Scientist: The target is CRISPR associated protein Cas6 C-terminal domain-containing protein, from Eubacteriales: MAQHFKKYLCDEKTEYLKSLTIEEKTLPKKHIEKIYSITPCVIKTAMGYWKGNLSLDDYENRIKSNLIKKYNQFLQTEIDENFPIYNFIAFDNKKPVSTVVKDVELLGDKVTLVISDDEESQKLAYLALGTGIGESNSRGCGFVNFRYL

The starting antibody Fv, numbered sequentially along each chain, is: VH: EVQLQESGPSLVKPSQTLSLTCSVTGDSITNNGWSWIRKFPGNKLEYMGYIFEGDSTYYHPSLKSRISITRDTSKNQHYLQLSSVTTEDTATYYCANGYLKYWGEGTLVTVSA VL: DIVLTQSPATLSVTPGDSVSLSCRASQSIDYVLHWYQQKSHESPRLLIKYADDLESGIPSRFSGSGSGTDFTLSINSVETEDFGMYFCQQSEQLPLTFGGGTKLEIK

Modelled complex:
């Protein structure tokens, strides 16, 4: 089975994020159901692509810790890494998706993340709308769109 | 375009250490993976290992006790050392980028008394 | 280690023929199989990546197919410059491994 799609879990209650410190003036905010790649999500490895070098668990941990580091750096906080952020990941690409920046080829994926409904995960999802997910965001990789519940 | 070139001795005596240099032009080696591959007489290809950023390495298990891959980012070079060679290590040695698209020209190393 | 078995070992053809080269993996490697051409005294040249993705600059007469354990490289209307060795290579699992090769030669 080539599809990495997992069954969706809809938590019984979606709480609208009260605020992110930087986006507080845009209240009220709705619960984000999912975010999905509009440019490839890149996690760089020695072989240029994660499959064959990282397990799926390692890949997911890289996505999660990368986003937590962006959040902590941007907001000058020290939240830990012990919350889900998202419950499911689906890969919308069959093969690696290539992008070339200044003669460097970057290989990535088109992913969909089904976001957890807890407050911390929602804050990170909102941050991701501005920062993107994964690596090489300054080169245009990892930008996402979203859907509300 | 990325270009790679192997250099080093073409003849090595048994029990000595084989040492090769890969010089890279057209890209920095700092943030990329770089591999060594060898081709034995009879067209058998063997992946030997890689070096990646932070000097993290992977070595083929059959070579792990004898192999070392290192780099010098200021010279844009990476290196292969294979210790305690035997005649069975006679092969053409290639360096390549991490996903094996860009290859050097290869250098034949003969291990002979 | 994942063993890649290529067949046939040698394939003799006339320019203009269409051919298929087989690569079989000892266990599933999903789609993470690549094809290389190597001519005498040259370095390997990447043709197909990830089973069926044609590398930039490679003629469209080359194509790849398969997934899991069975993979095929096809050459539609062989040209004289296509003669040489062909290797498959997997990168699903370390160590990376290569097939034994298929020699494509003029009949």
């Amino acid at each position: 089975m080539a599809q990495h799609f997992k069954k969706y879990l809809c938590d019984e209650k979606t709480e609208y994020l009260k605020s992110l410190t930087i986006e507080e003036k845009t209240l009220p905010k709705k619960h984000i159901e999912k975010i999905y790649s509009i440019t490839p999500c890149v996690i760089k490895t020695a072989m240029g692509y994660w499959k064959g070098n990282l397990s799926l668990d390692d890949y997911e941990n890289r996505i999660k810790s990368n986003l937590i580091k962006k959040y902590n750096q941007f907001l000058q906080t020290e939240i830990d890494e012990n919350f889900p952020i998202y419950n499911f990941i689906a890969f919308d690409n069959k093969k690696p998706v290539s992008t070339v920046v200044k003669d460097v080829e970057l290989l990535g994926d088109k992913v969909t993340l089904v976001i957890s409904d807890d407050e911390e995960s929602q804050k990170l999802a909102y941050l991701a709308l501005g920062t993107g997910i994964g690596e090489s965001n300054s080169r245009g990789c990892g930008f996402v769109n979203f859907r509300y519940l | 375009e990325v270009q790679l070139q192997e250099s080093g001795p073409s003849l090595v005596k048994p029990s000595q250490t084989l040492s090769l240099t890969c010089s890279v032009t057209g890209d920095s080696i700092t943030n990329n993976g770089w591999s060594w591959i060898r081709k034995f007489p009879g067209n058998k290809l063997e992946y030997m290992g890689y070096i990646f950023e932070g000097d993290s390495t992977y070595y083929h298990p059959s070579l792990k006790s004898r192999i070392s891959i290192t780099r010098d980012t200021s010279k844009n070079q990476h290196y292969l050392q294979l210790s305690s060679v035997t005649t069975e290590d006679t092969a053409t040695y290639y360096c390549a980028n991490g996903y094996l698209k860009y290859w050097g020209e290869g250098t034949l190393v003969t291990v002979s008394a | 280690d994942i063993v890649l078995t290529q067949s046939p070992a040698t394939l003799s053809v006339t320019p203009g023929d269409s051919v298929s080269l087989s690569c079989r993996a000892s266990q599933s490697i999903d789609y993470v199989l690549h094809w290389y051409q190597q001519k005498s005294h040259e370095s390997p040249r990447l043709l197909i990546k990830y089973a069926d993705d044609l590398e930039s600059g490679i003629p469209s007469r080359f194509s790849g197919s398969g997934s899991g354990t069975d993979f095929t490289l096809s050459i539609n209307s062989v040209e004289t410059e296509d003669f040489g060795m062909y290797f498959c290579q997997q990168s699903e699992q370390l160590p990376l491994t290569f097939g034994g090769g298929t020699k494509l030669e003029i009949k």

Colleague: All structures and outcomes here are computed predictions, not measurements.

Scientist: Heavy Y50 touches target A46, heavy F52 target T45 and A46, and heavy Y99 target M47. Does binding survive heavy Y50F, F52K and Y99S together?

Colleague: No, it is predicted to weaken. The mutant has no reliable pose. Losing two aromatic rings may matter, but the edits can't be separated.

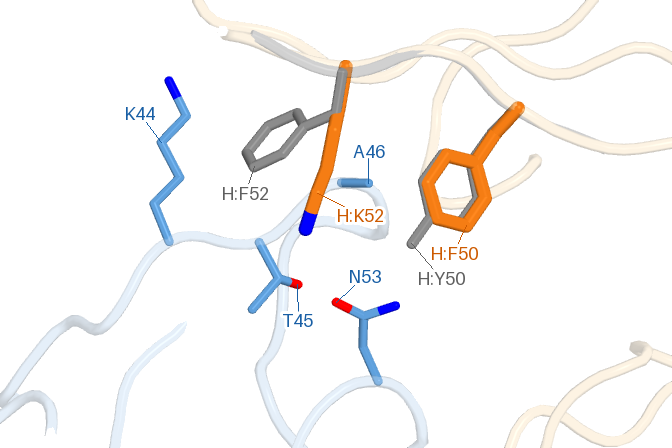
Heavy F52K and Y50F, overlaid on the earlier pose near target K44, T45, A46 and N53, with old side chains gray, new ones orange and the target blue. Each close-up shows one of several predicted models, with close polar atoms joined by dashes; only those that persist from model to model count as bonds in the text.

Scientist: Light D30 forms a salt bridge with target K51. With light D30S, which way would binding move?

Colleague: Probably nowhere; the prediction stays about flat. Serine only grazes K51, so that bridge seems dispensable.

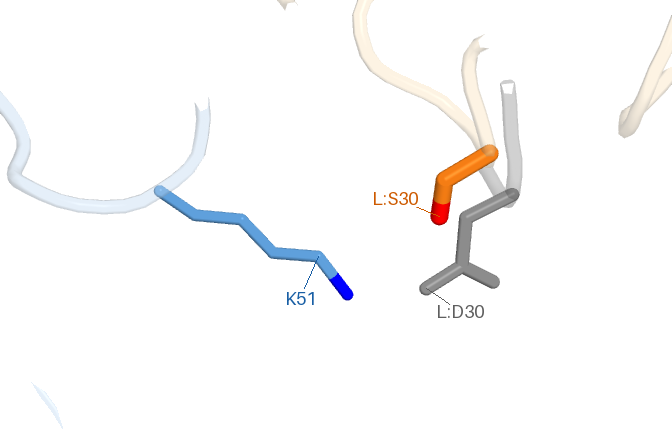
Light D30S beside target K51.

Scientist: Light V32 rests against target K51. Is light V32L a gain or a loss?

Colleague: A large predicted gain, giving a new incumbent. Leucine only brushes K51, while light Y31 gains contact with target K95. The longer side chain may reseat its loop, though the contacts hardly explain so much improvement.

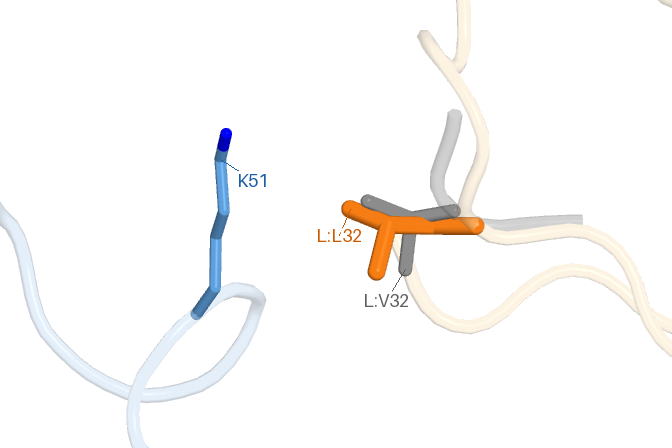
Light V32L beside target K51.

Scientist: Light Y50 lies against target P96 and L107, with a backbone hydrogen bond to target K95. How does light Y50M compare with the incumbent?

Colleague: It is expected to bind more weakly. Methionine keeps the hydrogen bond and P96 but loses L107. A broad ring probably covers this nonpolar patch better.

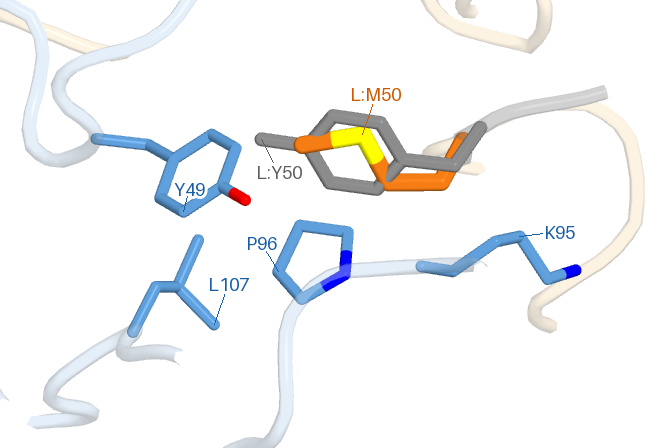
Light Y50M among target Y49, K95, P96 and L107.

Scientist: Light L96 contacts target M47. Sort light L96P: stronger, weaker or unchanged?

Colleague: Stronger in the prediction, so it is carried forward. Proline scarcely reaches M47, but heavy Y47 now does. Heavy E53 gains a salt bridge to target K44 as light D30 loses its own. The compact ring may let M47 settle between the chains.

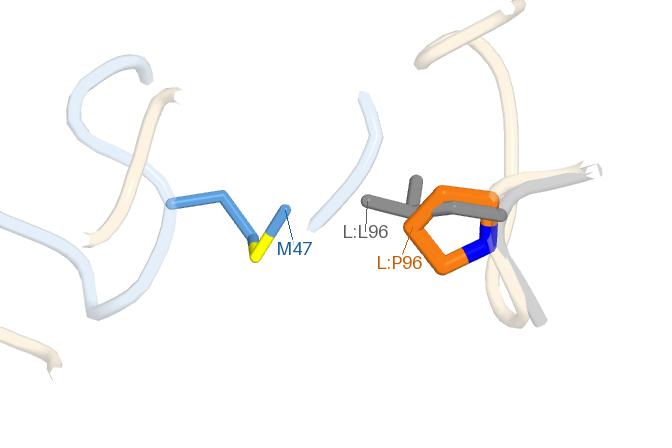
Light L96P beside target M47.

Scientist: Light L32 now sits against target K51. Does binding survive the reversal, light L32V?

Colleague: No, predicted binding falls sharply. Valine makes no lasting target contact, and both the heavy E53 bridge and light Y50's hydrogen bond go, although light D30's bridge returns. Leucine's reach seems to help seat the wider interface.

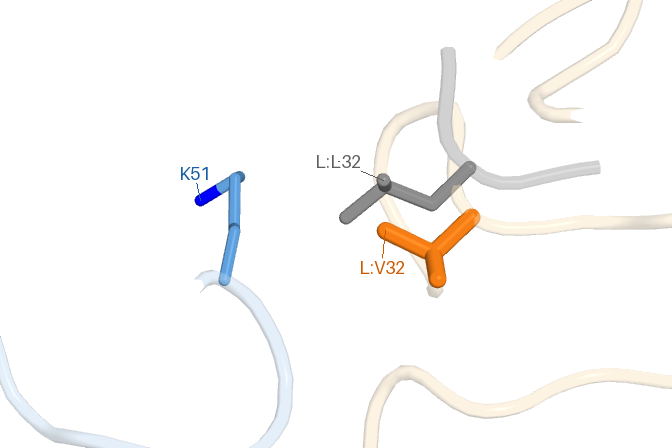
Light L32V beside target K51.

Scientist: Heavy Y99 now grazes target M47 and E105, heavy L100 has no stable contact, and light E92 brushes target G52. Where would heavy Y99E and L100F with light E92A take binding?

Colleague: Upward, the prediction says, and this mutant becomes the incumbent. Heavy E99 meets target G48, heavy F100 and light P96 press on M47, and light A92 still brushes G52. The heavy E53 bridge goes. Enclosing the greasy methionine may help, but no single edit can take credit.

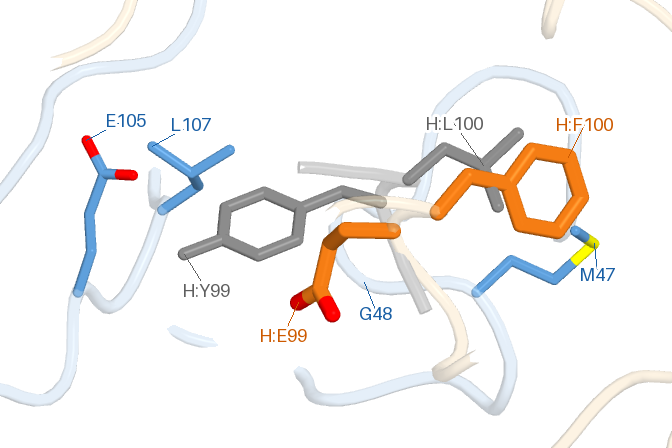
Heavy Y99E and L100F near target M47, G48, E105 and L107.

Scientist: Heavy Y50 covers target A46 and M47. Light Y31 lies along target K94, K95 and P96, hydrogen bonding to K94's backbone. Light L94 skims target M47, G52 and N53. Are heavy Y50V with light Y31K and L94Q a gain or a loss?

Colleague: A large predicted loss, with no dependable pose. Removing two tyrosines and placing lysine among target lysines are plausible causes.

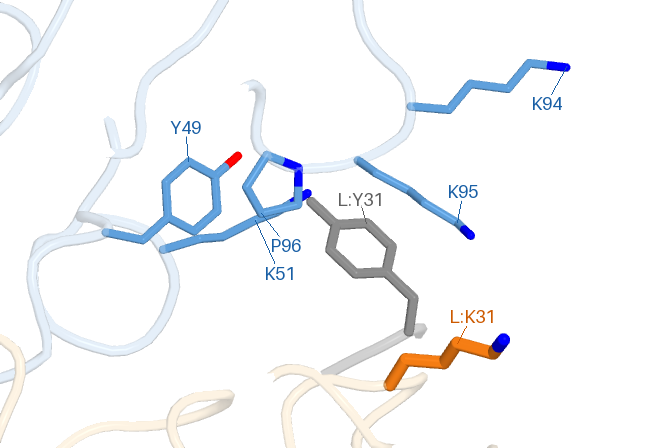
Light Y31K near target Y49, K51, K94, K95 and P96.

Scientist: Heavy F52 leans on target T45 and A46. How does heavy F52P compare?

Colleague: It is modelled as binding far more weakly. Proline holds no consistent contact, probably because it lacks phenylalanine's reach and broad face.

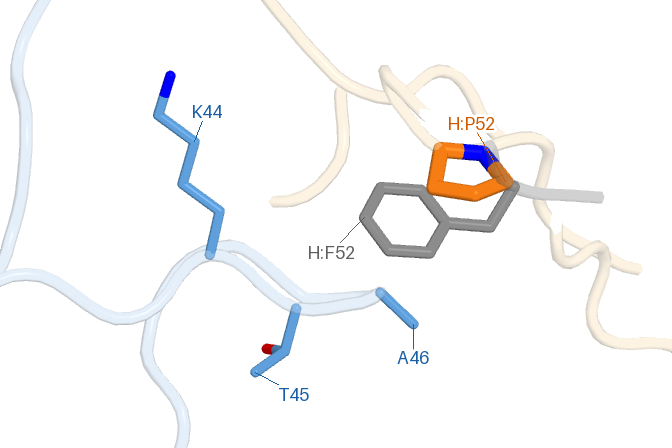
Heavy F52P near target K44, T45 and A46.

Scientist: Heavy G33 just reaches target A46. Is heavy G33Y stronger, weaker or unchanged?

Colleague: Much weaker by prediction, and no trustworthy pose emerges. Glycine probably leaves room for the target's loop that tyrosine would block.

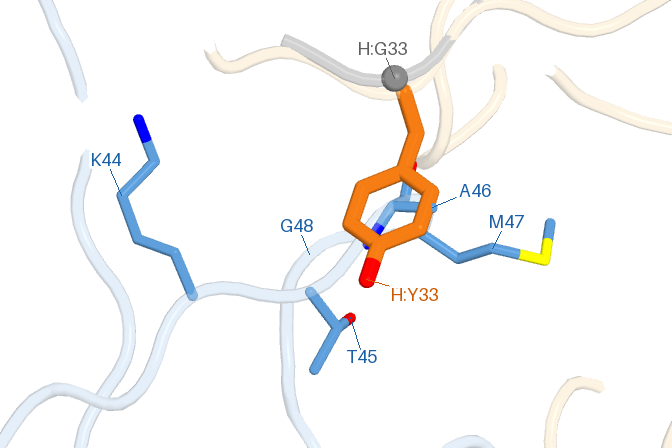
Heavy G33Y, overlaid on the earlier pose beside target K44 through G48.

Scientist: Light D52 forms a salt bridge with target K95. Does binding survive light D52N?

Colleague: Yes, predicted binding is essentially intact, and the incumbent stays. Asparagine hydrogen bonds to K95, and heavy N32 gains a hydrogen bond to target K44. A neutral polar partner apparently suffices.

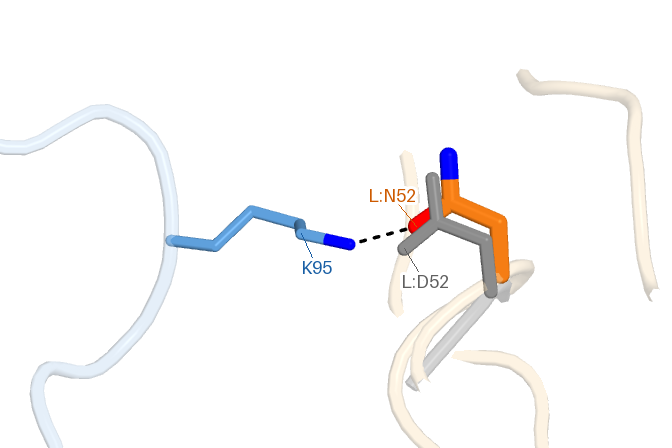
Light D52N beside target K95.

Scientist: Heavy G98 lightly touches target A46 and M47. Which way would heavy G98Y move binding?

Colleague: Downward, according to the prediction. Tyrosine contacts M47 and target G48, and the heavy E53 bridge returns. However, heavy N31 loses its backbone hydrogen bond to target K44, light P96 leaves M47, and heavy E99 nears the like-charged target E105. The bulk seems to displace existing contacts.

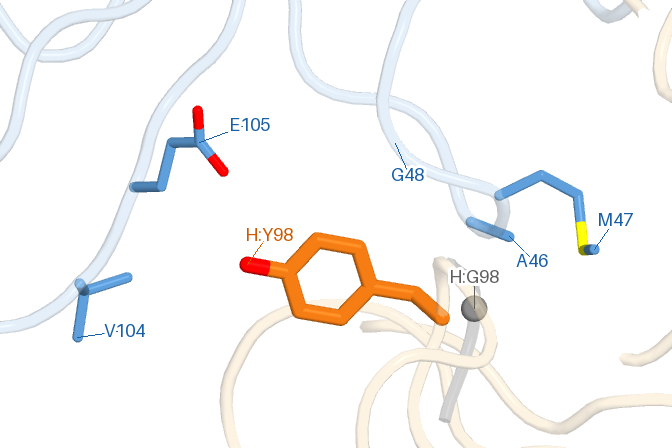
Heavy G98Y near target A46, M47, G48, V104 and E105.

Scientist: Heavy Y50 covers target A46 and M47, light S91 grazes target K51 and G52, and light L94 skims target M47, G52 and N53. Are heavy Y50M with light S91Q and L94N a gain or a loss?

Colleague: A steep computed loss. Methionine keeps both contacts, glutamine hydrogen bonds to M47's backbone, and asparagine brushes M47. But heavy N31 loses its hydrogen bond, heavy Y47 leaves M47, and heavy F52 leaves target T45. The loop may sit less well, though which edit is responsible is unclear.

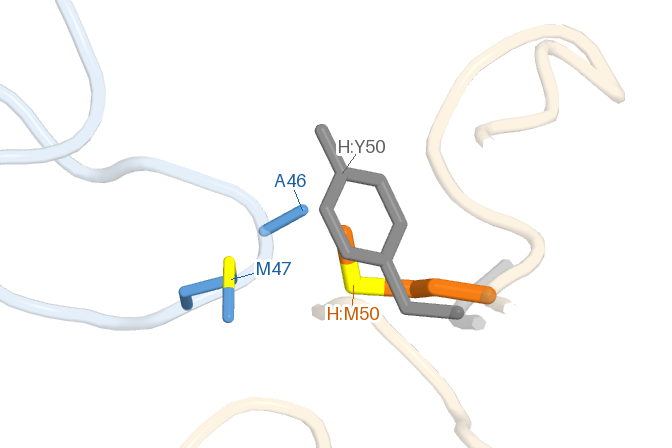
Heavy Y50M beside target A46 and M47.

Scientist: Light Y31 spans target K94 to P96 and hydrogen bonds to K94's backbone. How does light Y31Q alone compare?

Colleague: Its predicted binding is weaker. Glutamine retains only target K95, and light Y50's hydrogen bond also disappears. Tyrosine likely suits this spot by offering both a flat surface and a hydroxyl.

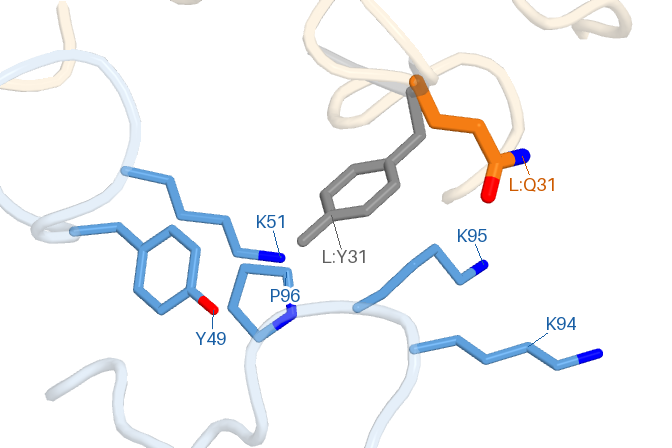
Light Y31Q near target Y49, K51, K94, K95 and P96.

Scientist: Heavy N31 has its backbone hydrogen bond to target K44, heavy F52 leans on target T45 and A46, and light Q93 brushes target G52. How would you sort heavy N31R and F52L with light Q93K?

Colleague: As a far weaker binder in the prediction. Arginine puts positive charge against K44, leucine keeps only A46, and lysine still brushes G52. Repulsion and reduced packing could both contribute.

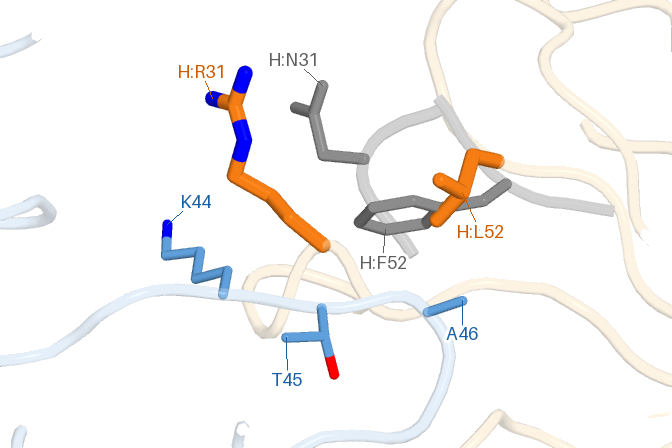
Heavy F52L and N31R near target K44, T45 and A46.

Scientist: Back to light D52 and its bridge to target K95. Does binding survive light D52Y?

Colleague: No, it is expected to weaken. Tyrosine hardly meets K95, and light Y50 loses its hydrogen bond. Since asparagine is tolerated, small size and polar contact seem to matter more than charge.

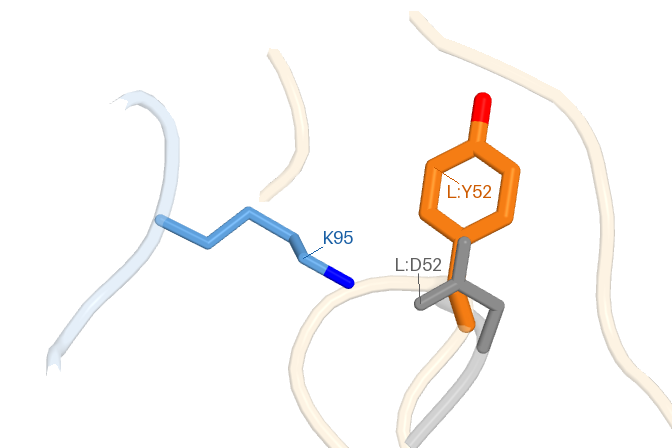
Light D52Y beside target K95.

Scientist: And heavy F52, against target T45 and A46: where would heavy F52H take binding?

Colleague: Far downward in the prediction. Histidine only grazes target K44 and R62, while heavy Y47 and light Y31 and L32 lose contacts too. A smaller, polar ring apparently cannot replace phenylalanine's hydrophobic face.

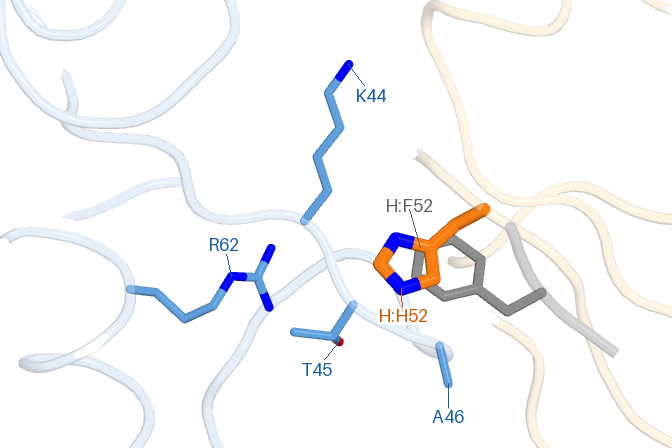
Heavy F52H near target K44, T45, A46 and R62.

Scientist: Which design comes out best overall?

Colleague: The incumbent carrying light V32L, E92A and L96P with heavy Y99E and L100F. It is predicted to bind far better than the start, with moderate confidence in its interface. Its sequence is: VH: EVQLQESGPSLVKPSQTLSLTCSVTGDSITNNGWSWIRKFPGNKLEYMGYIFEGDSTYYHPSLKSRISITRDTSKNQHYLQLSSVTTEDTATYYCANGEFKYWGEGTLVTVSA VL: DIVLTQSPATLSVTPGDSVSLSCRASQSIDYLLHWYQQKSHESPRLLIKYADDLESGIPSRFSGSGSGTDFTLSINSVETEDFGMYFCQQSAQLPPTFGGGTKLEIK

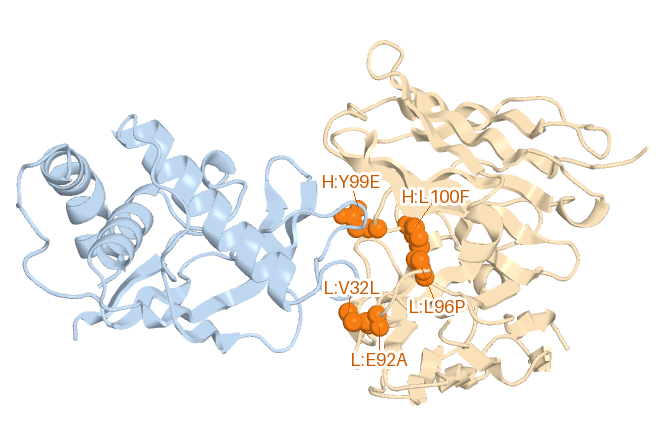
The whole final complex, with the target pale blue, the binder pale orange and the changed side chains as orange spheres.

Scientist: So what does this target want from a binder?

Colleague: The predictions favor a close, largely aromatic fit around two loops. Along target K44 to G48, keep phenylalanine at heavy 52 and glycines at heavy 33 and 98. Target M47 is enclosed by heavy Y47, Y50 and F100 and light P96, although only that proline is tested alone. Along target K94 to P96, they favor tyrosines at light 31 and 50 and a small polar residue at light 52. Beside target K51, leucine at light 32 does far better than valine, while light D30's salt bridge is optional.

Avoid bulk at those glycines or light 52, and avoid trading away heavy F52 or the two light tyrosines. Positive charge beside the target's lysines also looks unfavorable, though that evidence comes only from combined edits.